# Side-chain replacements in an antibody Fv directed at a molybdopterin synthase subunit

The binder covers a mixed surface on the staphylococcal molybdopterin synthase sulfur carrier subunit: largely hydrophobic strands, bordered by an acidic loop and by a lysine-rich stretch of helix and loop.

Target sequence: MQILYFAELKEILKKNTEIIEINDSISVKQLKETINAKYPEVSEKTYQIAVNEEFVQDNDTVKNMDIVALIPPVSGG

Starting Fv: VH: EVQLQQSGAELVRPGASVKLSCTASGFTSKFYLMHWVKQRPEQGLEWIGRILPLAGLAEYDPSFQGKATITADTSSNTAYLELSSLTSEDTAVYYCTREELFGERLVQYWGQGTSVTVSS VL: DIQMTQSPASLSASVGETVTITCRASGNIDNKLAWYQQKQGKSPQLLVYNADNLADGVPSRFSGSGSGTQYSLKINSLQPEDFGSYYCQHILGYDSYTFGGGTKLEVK

The two are predicted to dock like this:
Amino acid sequence: MQILYFAELKEILKKNTEIIEINDSISVKQLKETINAKYPEVSEKTYQIAVNEEFVQDNDTVKNMDIVALIPPVSGG
Amino acid sequence: EVQLQQSGAELVRPGASVKLSCTASGFTSKFYLMHWVKQRPEQGLEWIGRILPLAGLAEYDPSFQGKATITADTSSNTAYLELSSLTSEDTAVYYCTREELFGERLVQYWGQGTSVTVSS
Amino acid sequence: DIQMTQSPASLSASVGETVTITCRASGNIDNKLAWYQQKQGKSPQLLVYNADNLADGVPSRFSGSGSGTQYSLKINSLQPEDFGSYYCQHILGYDSYTFGGGTKLEVK
Repeated sequence: MQILYFAELKEILKKNTEIIEINDSISVKQLKETINAKYPEVSEKTYQIAVNEEFVQDNDTVKNMDIVALIPPVSGG
Repeated sequence: EVQLQQSGAELVRPGASVKLSCTASGFTSKFYLMHWVKQRPEQGLEWIGRILPLAGLAEYDPSFQGKATITADTSSNTAYLELSSLTSEDTAVYYCTREELFGERLVQYWGQGTSVTVSS
Repeated sequence: DIQMTQSPASLSASVGETVTITCRASGNIDNKLAWYQQKQGKSPQLLVYNADNLADGVPSRFSGSGSGTQYSLKINSLQPEDFGSYYCQHILGYDSYTFGGGTKLEVK
């Protein structure tokens, strides 16, 4: 899957995109756990996840060929 | 039919500010970036920056930090470019262009351009 | 911060000739490069994305190629409507979407 990082996530990680290989599919919850394990520095950050033009919830599925955007909230809020 | 419609030409004095608009119609996705591009007379294209309107997140080329401010109003499908402390170097045509986040990430749709003339 | 060096800055050619325009990136851009055509007084139009994919409606006489830091746009058998300016752009960059300096293609 291809992950897109924006704003504070991009700045903290020093990258705007990344490819993470998965065998089949994982849940959005598992995706969050994977990112938090790989990048502890973002584990306390708030963001929404969009997959293929839709915002998704923890029990939704992400496939290996999906594009996944991690979208932080508007700052100042 | 998709369209980016930009605001009309501006004639402004040095030291003033100007705010340009770009209104999108016919697009169905909320997951896009709106870019702004500068072209001085008889010169090349310069990327100013972009905004993710869904989250209000703007980013700028370092050379436009402090000169340009990019905002958006999602309720009107409009992006804005504000230019401050205008000088003759800001005389240019300014384009908006749209990039979809999902798919091929094409910068395919361009506005018609807005001419800004800074004269004393 | 990636800089794009485009050459030549200007080029004269006749209808029916084949021309090549080049872009060099200051670092590897992994084919994240677009080519645009701009006719006098008009907005730019996308020709090529991801280095070698033609945009919809672009004639097959246009082709993009390259990898790493070096990229080219080739125009086979120039037509009268092909004269104008051409720009490369680094797309999907970390900090910037930098344009090359442009190439003005003029009739000889």

Binder residues are marked HC (heavy chain) or LC (light chain), and numbering is sequential along each chain. All structures and binding effects are computed, not measured. Each trial modifies the incumbent, the best design so far, and is compared with it.

## Trial 1: HC F31V + LC G93L

HC F31, in CDR-H1, rests against target A50, E53, E54, F55 and I71, while LC G93, in CDR-L3, makes a backbone hydrogen bond to target N16. The variant ranks far worse. No reliable pose emerges, so lost aromatic packing and crowding at the glycine both remain possible causes.

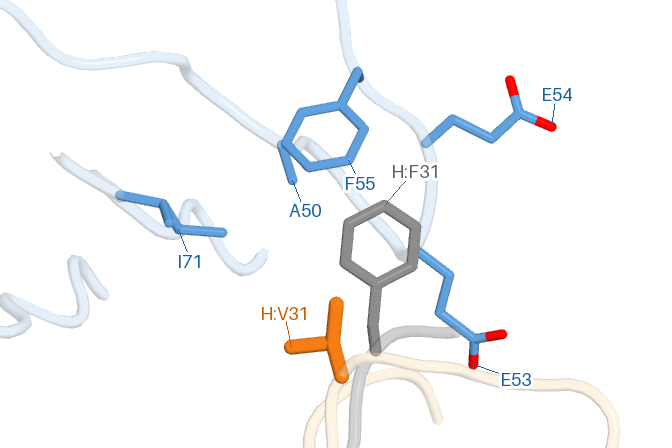
HC F31V beside target A50, E53, F55 and I71, with the old side chain gray, the new one orange and target residues blue. Throughout, dashed lines are the polar contacts of just the one model drawn; the text goes by what most predictions agree on, which may be fewer bonds.

## Trial 2: HC F31M + LC Y94F

Methionine replaces the same HC ring, and LC Y94, which hydrogen-bonds to target K10 and lies along K10, K14 and K15, loses its hydroxyl. Predicted affinity decreases sharply, and the binder's placement is uncertain. A flexible chain may substitute poorly for a flat ring, although neither replacement is isolated here.

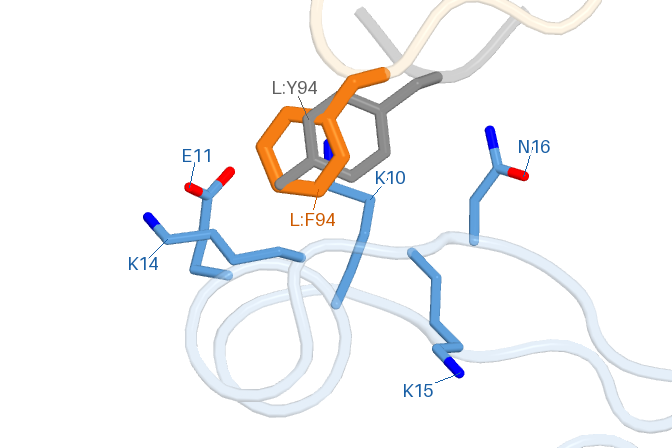
LC Y94F with target K10, E11, K14, K15 and N16.

## Trial 3: HC A55F + LC G93R

HC A55, in CDR-H2, grazes target I71, P72 and V74, and LC G93 bonds to target N16. The modelled interface deteriorates severely. The new contacts are unresolved, but either small residue may occupy a site without room for a large one.

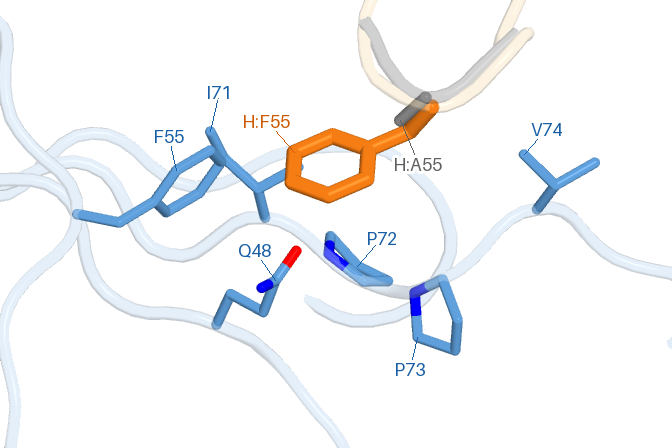
HC A55F, overlaid on the earlier pose, near target I71, P72 and V74.

## Trial 4: HC S29K + LC G93Y

HC S29, in CDR-H1, hydrogen-bonds to target E53 and is replaced together with the glycine facing target N16. The pair ranks worse and yields no dependable pose. Any attraction between lysine and E53 is presumably outweighed by added bulk or lost backbone freedom.

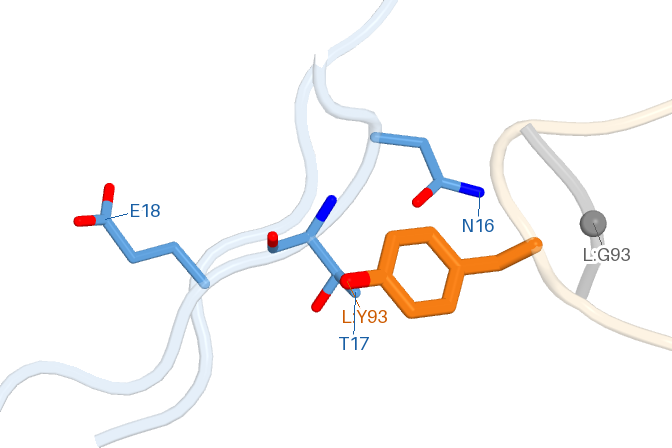
LC G93Y, overlaid on the earlier pose, near target N16, T17 and E18.

## Trial 5: HC S29E

The serine bonded to target E53 now changes alone, to glutamate. This replacement is expected to reduce affinity greatly. Its geometry is uncertain, but exchanging a hydrogen-bond donor for a carboxylate may be costly with the surrounding residues as they stand.

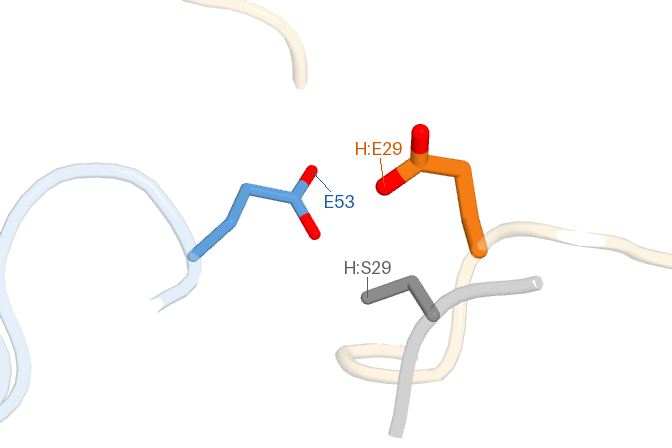
HC S29E, overlaid on the earlier pose, beside target E53.

## Trial 6: HC Q108E

HC Q108, in CDR-H3, has no persistent contact with the target. Predicted affinity increases, and the variant becomes the incumbent. The glutamate also stays clear of the target. Elsewhere, HC L52 gains packing against target I71, HC E59 settles against target K10 and away from E11, and HC F102 loses target N52. The effect seems indirect, as no contact of the new residue explains it.

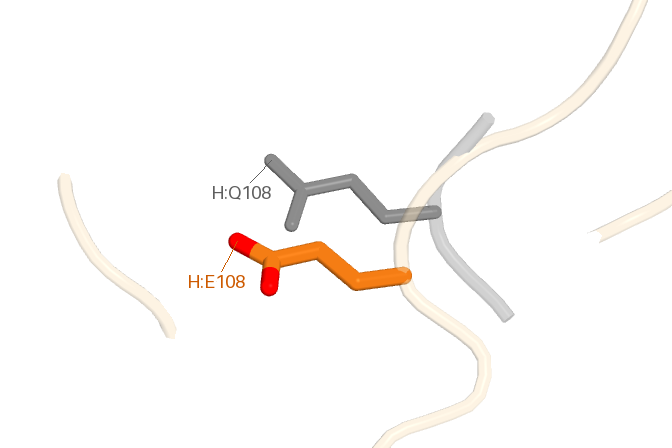
HC Q108E, with no target residue near enough to draw.

## Trial 7: HC S29T + HC L54F

HC S29 bonds to target E53, and HC L54, in CDR-H2, leans on target F55. Enlarging both makes the design rank much worse, with no trustworthy pose. Threonine keeps a hydroxyl, which suggests a steric problem from its methyl group or from the new ring.

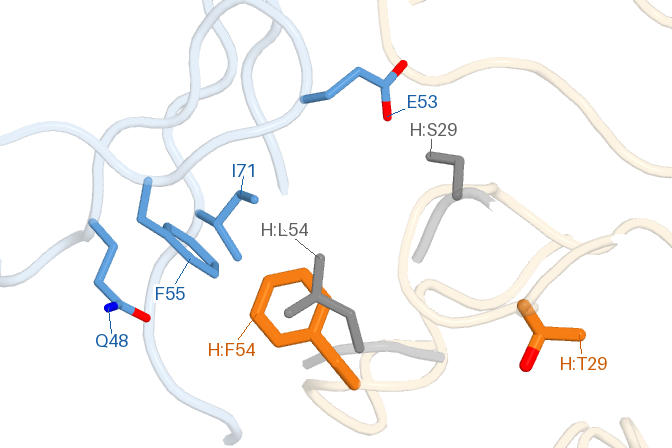
HC S29T + HC L54F, overlaid on the earlier pose, near target E53, F55 and I71.

## Trial 8: LC Y94G + LC D95E

In the incumbent, LC Y94 lies against target K14 and K15, while LC D95 only brushes target K10. A large decrease in predicted affinity follows. The complex is poorly defined; removing the ring that covers the lysines' aliphatic stems is a plausible cause, though the longer acid may contribute.

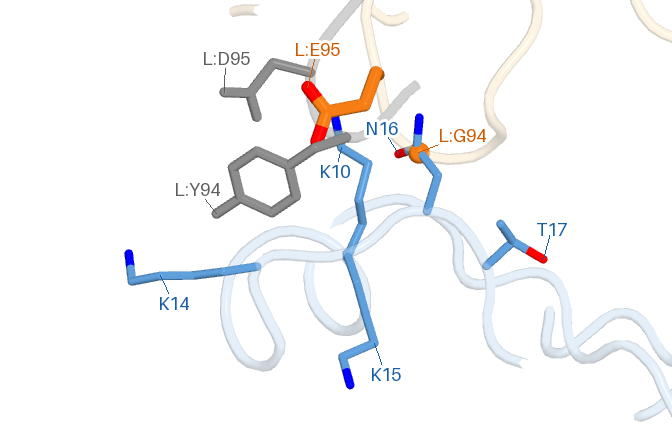
LC Y94G + LC D95E, overlaid on the earlier pose, near target K10, K14 and K15.

## Trial 9: HC F102K + LC G93N

HC F102, in CDR-H3, sits among target A50, V51, E53, I67 and A69, and LC G93 retains its bond to target N16. The modelled interface deteriorates markedly, leaving no credible pose. Burying a charge in this mostly apolar patch is probably unfavorable, and losing the glycine may add to the cost.

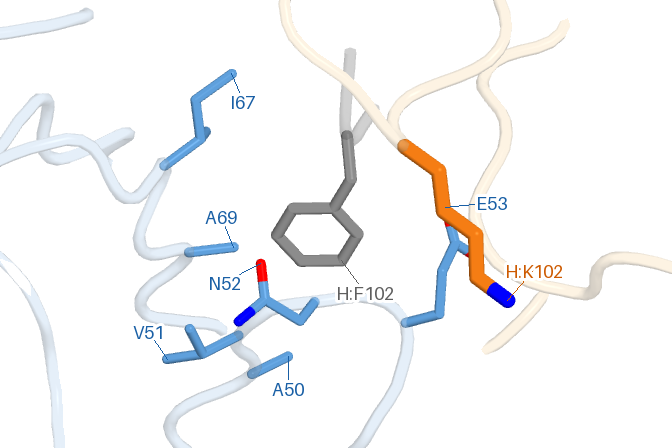
HC F102K, overlaid on the earlier pose, among target A50, V51, I67 and A69.

## Trial 10: HC F102I

Isoleucine replaces the phenylalanine in that same patch, with no other change. The design ranks far worse and cannot be placed reliably. Hydrophobicity alone appears insufficient, perhaps because a short, branched chain lacks the ring's reach and flat face.

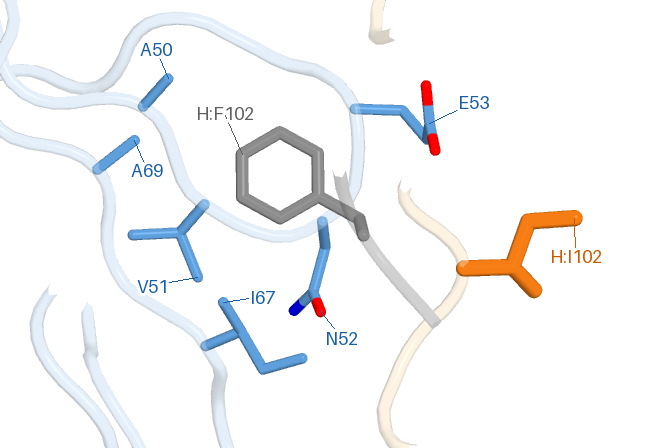
HC F102I, overlaid on the earlier pose, among target A50, V51, I67 and A69.

## Trial 11: HC G103S + LC K32Y

HC G103 skims target I67, whereas LC K32, in CDR-L1, makes no lasting contact. The modelled interface improves, and both replacements are carried forward. The serine remains marginal, but the tyrosine packs against target T17, as LC L92 now does. HC E59 gains a hydrogen bond to the backbone of target A7, and LC Y94 reaches target E11. Broader LC packing is a likely reason, although the two replacements are not separated.

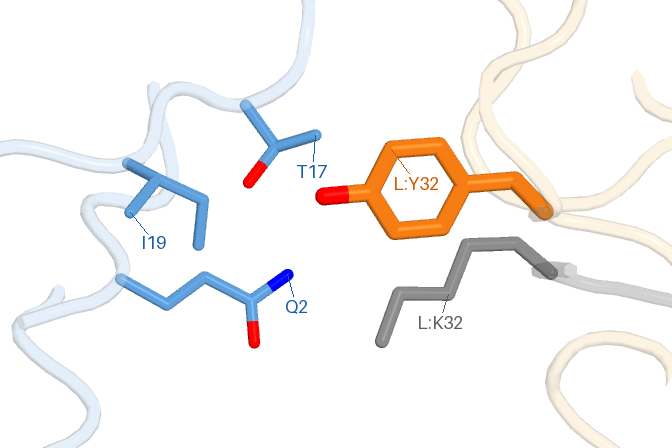
LC K32Y with target Q2, T17 and I19.

## Trial 12: LC Y94F

LC Y94 now packs against target K10, E11 and K14, hydrogen-bonding to K10 through its backbone and also to E11 and K14. Without the hydroxyl, predicted affinity is essentially unchanged, and the incumbent stays. Phenylalanine loses the bonds to E11 and K14 but keeps the backbone bond and extends the packing to target K15, while LC L92 gains a backbone bond to target N16. The ring seems to matter more than the hydroxyl, which points toward HC F31M as the problem in trial 2.

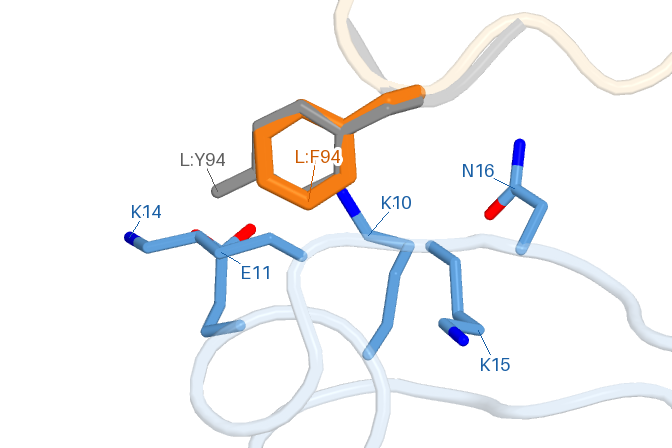
LC Y94F beside target K10, E11, K14 and K15.

## Trial 13: HC F102Y

A hydroxyl is added to the ring lodged against target A50, V51, E53, I67 and A69. Predicted affinity decreases steeply, and no convincing pose is found. The site probably fits phenylalanine closely, with little room for a polar tip.

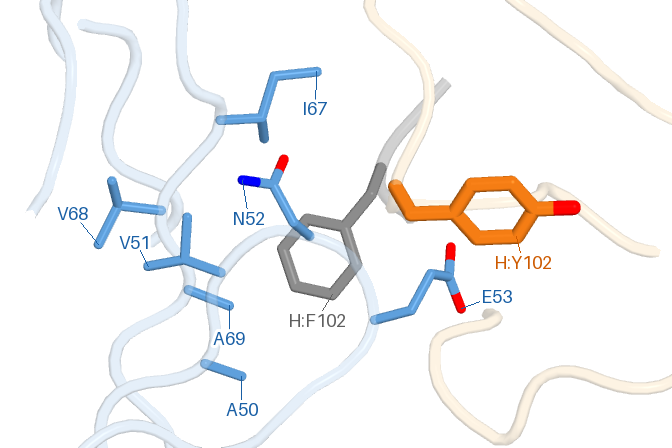
HC F102Y, overlaid on the earlier pose, among target A50, V51, I67 and A69.

## Trial 14: HC S29D + HC L33V

Within CDR-H1, HC S29 bonds to target E53 and HC L33 contacts target F6. This combination ranks far below the incumbent. Aspartate puts a like charge beside E53, and valine no longer reaches F6. Either defect could outweigh the new packing of HC F31 on target I71 and HC F102 on target V68.

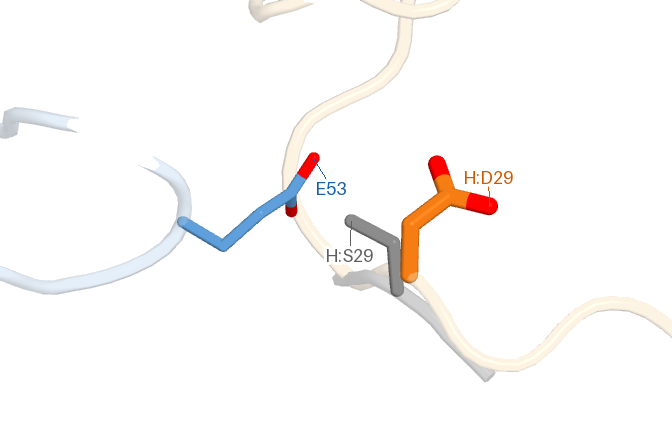
HC S29D beside target E53.

## Trial 15: HC S29E + HC L54V

Glutamate replaces the serine bonded to target E53, and valine shortens the leucine resting on target F55. Together they are expected to enhance affinity, giving a new incumbent. HC E29 packs against E53, HC V54 keeps F55, the backbones of HC K30 and HC F31 bond to E53, and HC F31 gains target I71.

HC S29E alone ranks far worse in trial 5, so context evidently matters. The smaller valine may let CDR-H1 settle so that its backbone takes over the serine's role, but the replacements retained in between could also contribute.

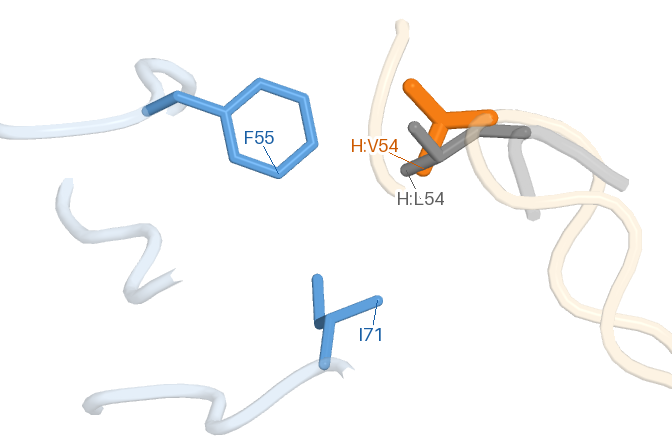
HC L54V with target F55 and I71.

## Trial 16: HC R105E

This replacement reverses the charge of a CDR-H3 residue lacking any stable target contact. The ranking hardly moves, and the incumbent is kept. Glutamate likewise finds no partner, consistent with a position outside the interface.

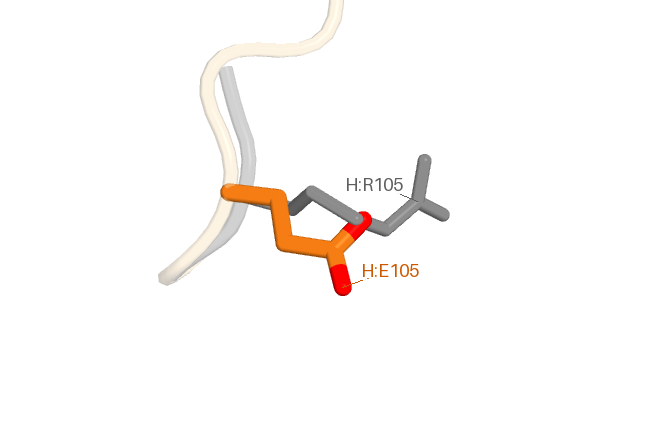
HC R105E, with no target residue close enough to show.

## Trial 17: HC F31R + HC L101Y

HC F31 spans target A50, E53, E54, F55 and I71, while HC L101, in CDR-H3, covers target L4 and F6. The modelled interface deteriorates greatly, and the new contacts cannot be assigned. Arginine may suit the apolar part of its site poorly despite the nearby acids, and tyrosine may overfill the leucine's space.

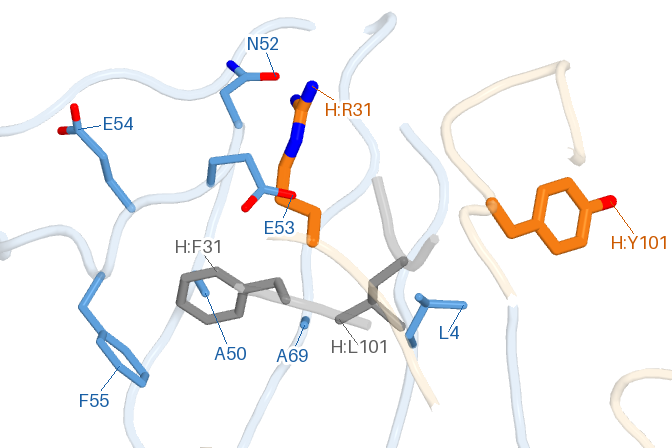
HC F31R + HC L101Y, overlaid on the earlier pose, near target L4, A50, E53 and F55.

## The resulting design and the target's preferences

The best design is that of trial 15, which carries HC S29E + HC L54V + HC G103S + HC Q108E + LC K32Y. It ranks far better than the start, and its interface is predicted with confidence.

Final Fv: VH: EVQLQQSGAELVRPGASVKLSCTASGFTEKFYLMHWVKQRPEQGLEWIGRILPVAGLAEYDPSFQGKATITADTSSNTAYLELSSLTSEDTAVYYCTREELFSERLVEYWGQGTSVTVSS VL: DIQMTQSPASLSASVGETVTITCRASGNIDNYLAWYQQKQGKSPQLLVYNADNLADGVPSRFSGSGSGTQYSLKINSLQPEDFGSYYCQHILGYDSYTFGGGTKLEVK

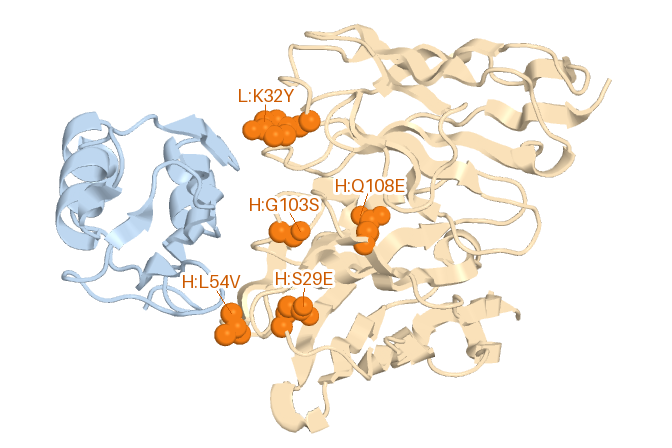
The final complex, with the target pale blue, the binder pale orange and side chains that differ from the start as orange spheres.

The predictions favor a closely fitted hydrophobic core: phenylalanine at HC 102 against target A50, V51, I67 and A69, and probably another at HC 31 against target F55 and I71. Leucines at HC 33, 52 and 101 cover target F6, and a modest aliphatic residue at HC 54 meets target F55.

At the rim, they favor hydrogen bonds to target E53, from either HC S29 or the CDR-H1 backbone, and the best design keeps a salt bridge between HC E59 and target K10. An aromatic ring at LC 94 suits the target's lysine-rich stretch, and tyrosine at LC 32, tested only alongside HC G103S, extends the interface to target T17. Glutamate is preferred to glutamine at HC 108 without direct contact.

The predictions argue against branched, charged or hydroxyl-bearing substitutes for HC F102, and against an acid at HC 29 unless the surrounding sequence accommodates it. Replacing LC G93, shortening HC L33 and enlarging HC A55, L54 or L101 also appear unfavorable, although that evidence comes only from paired replacements.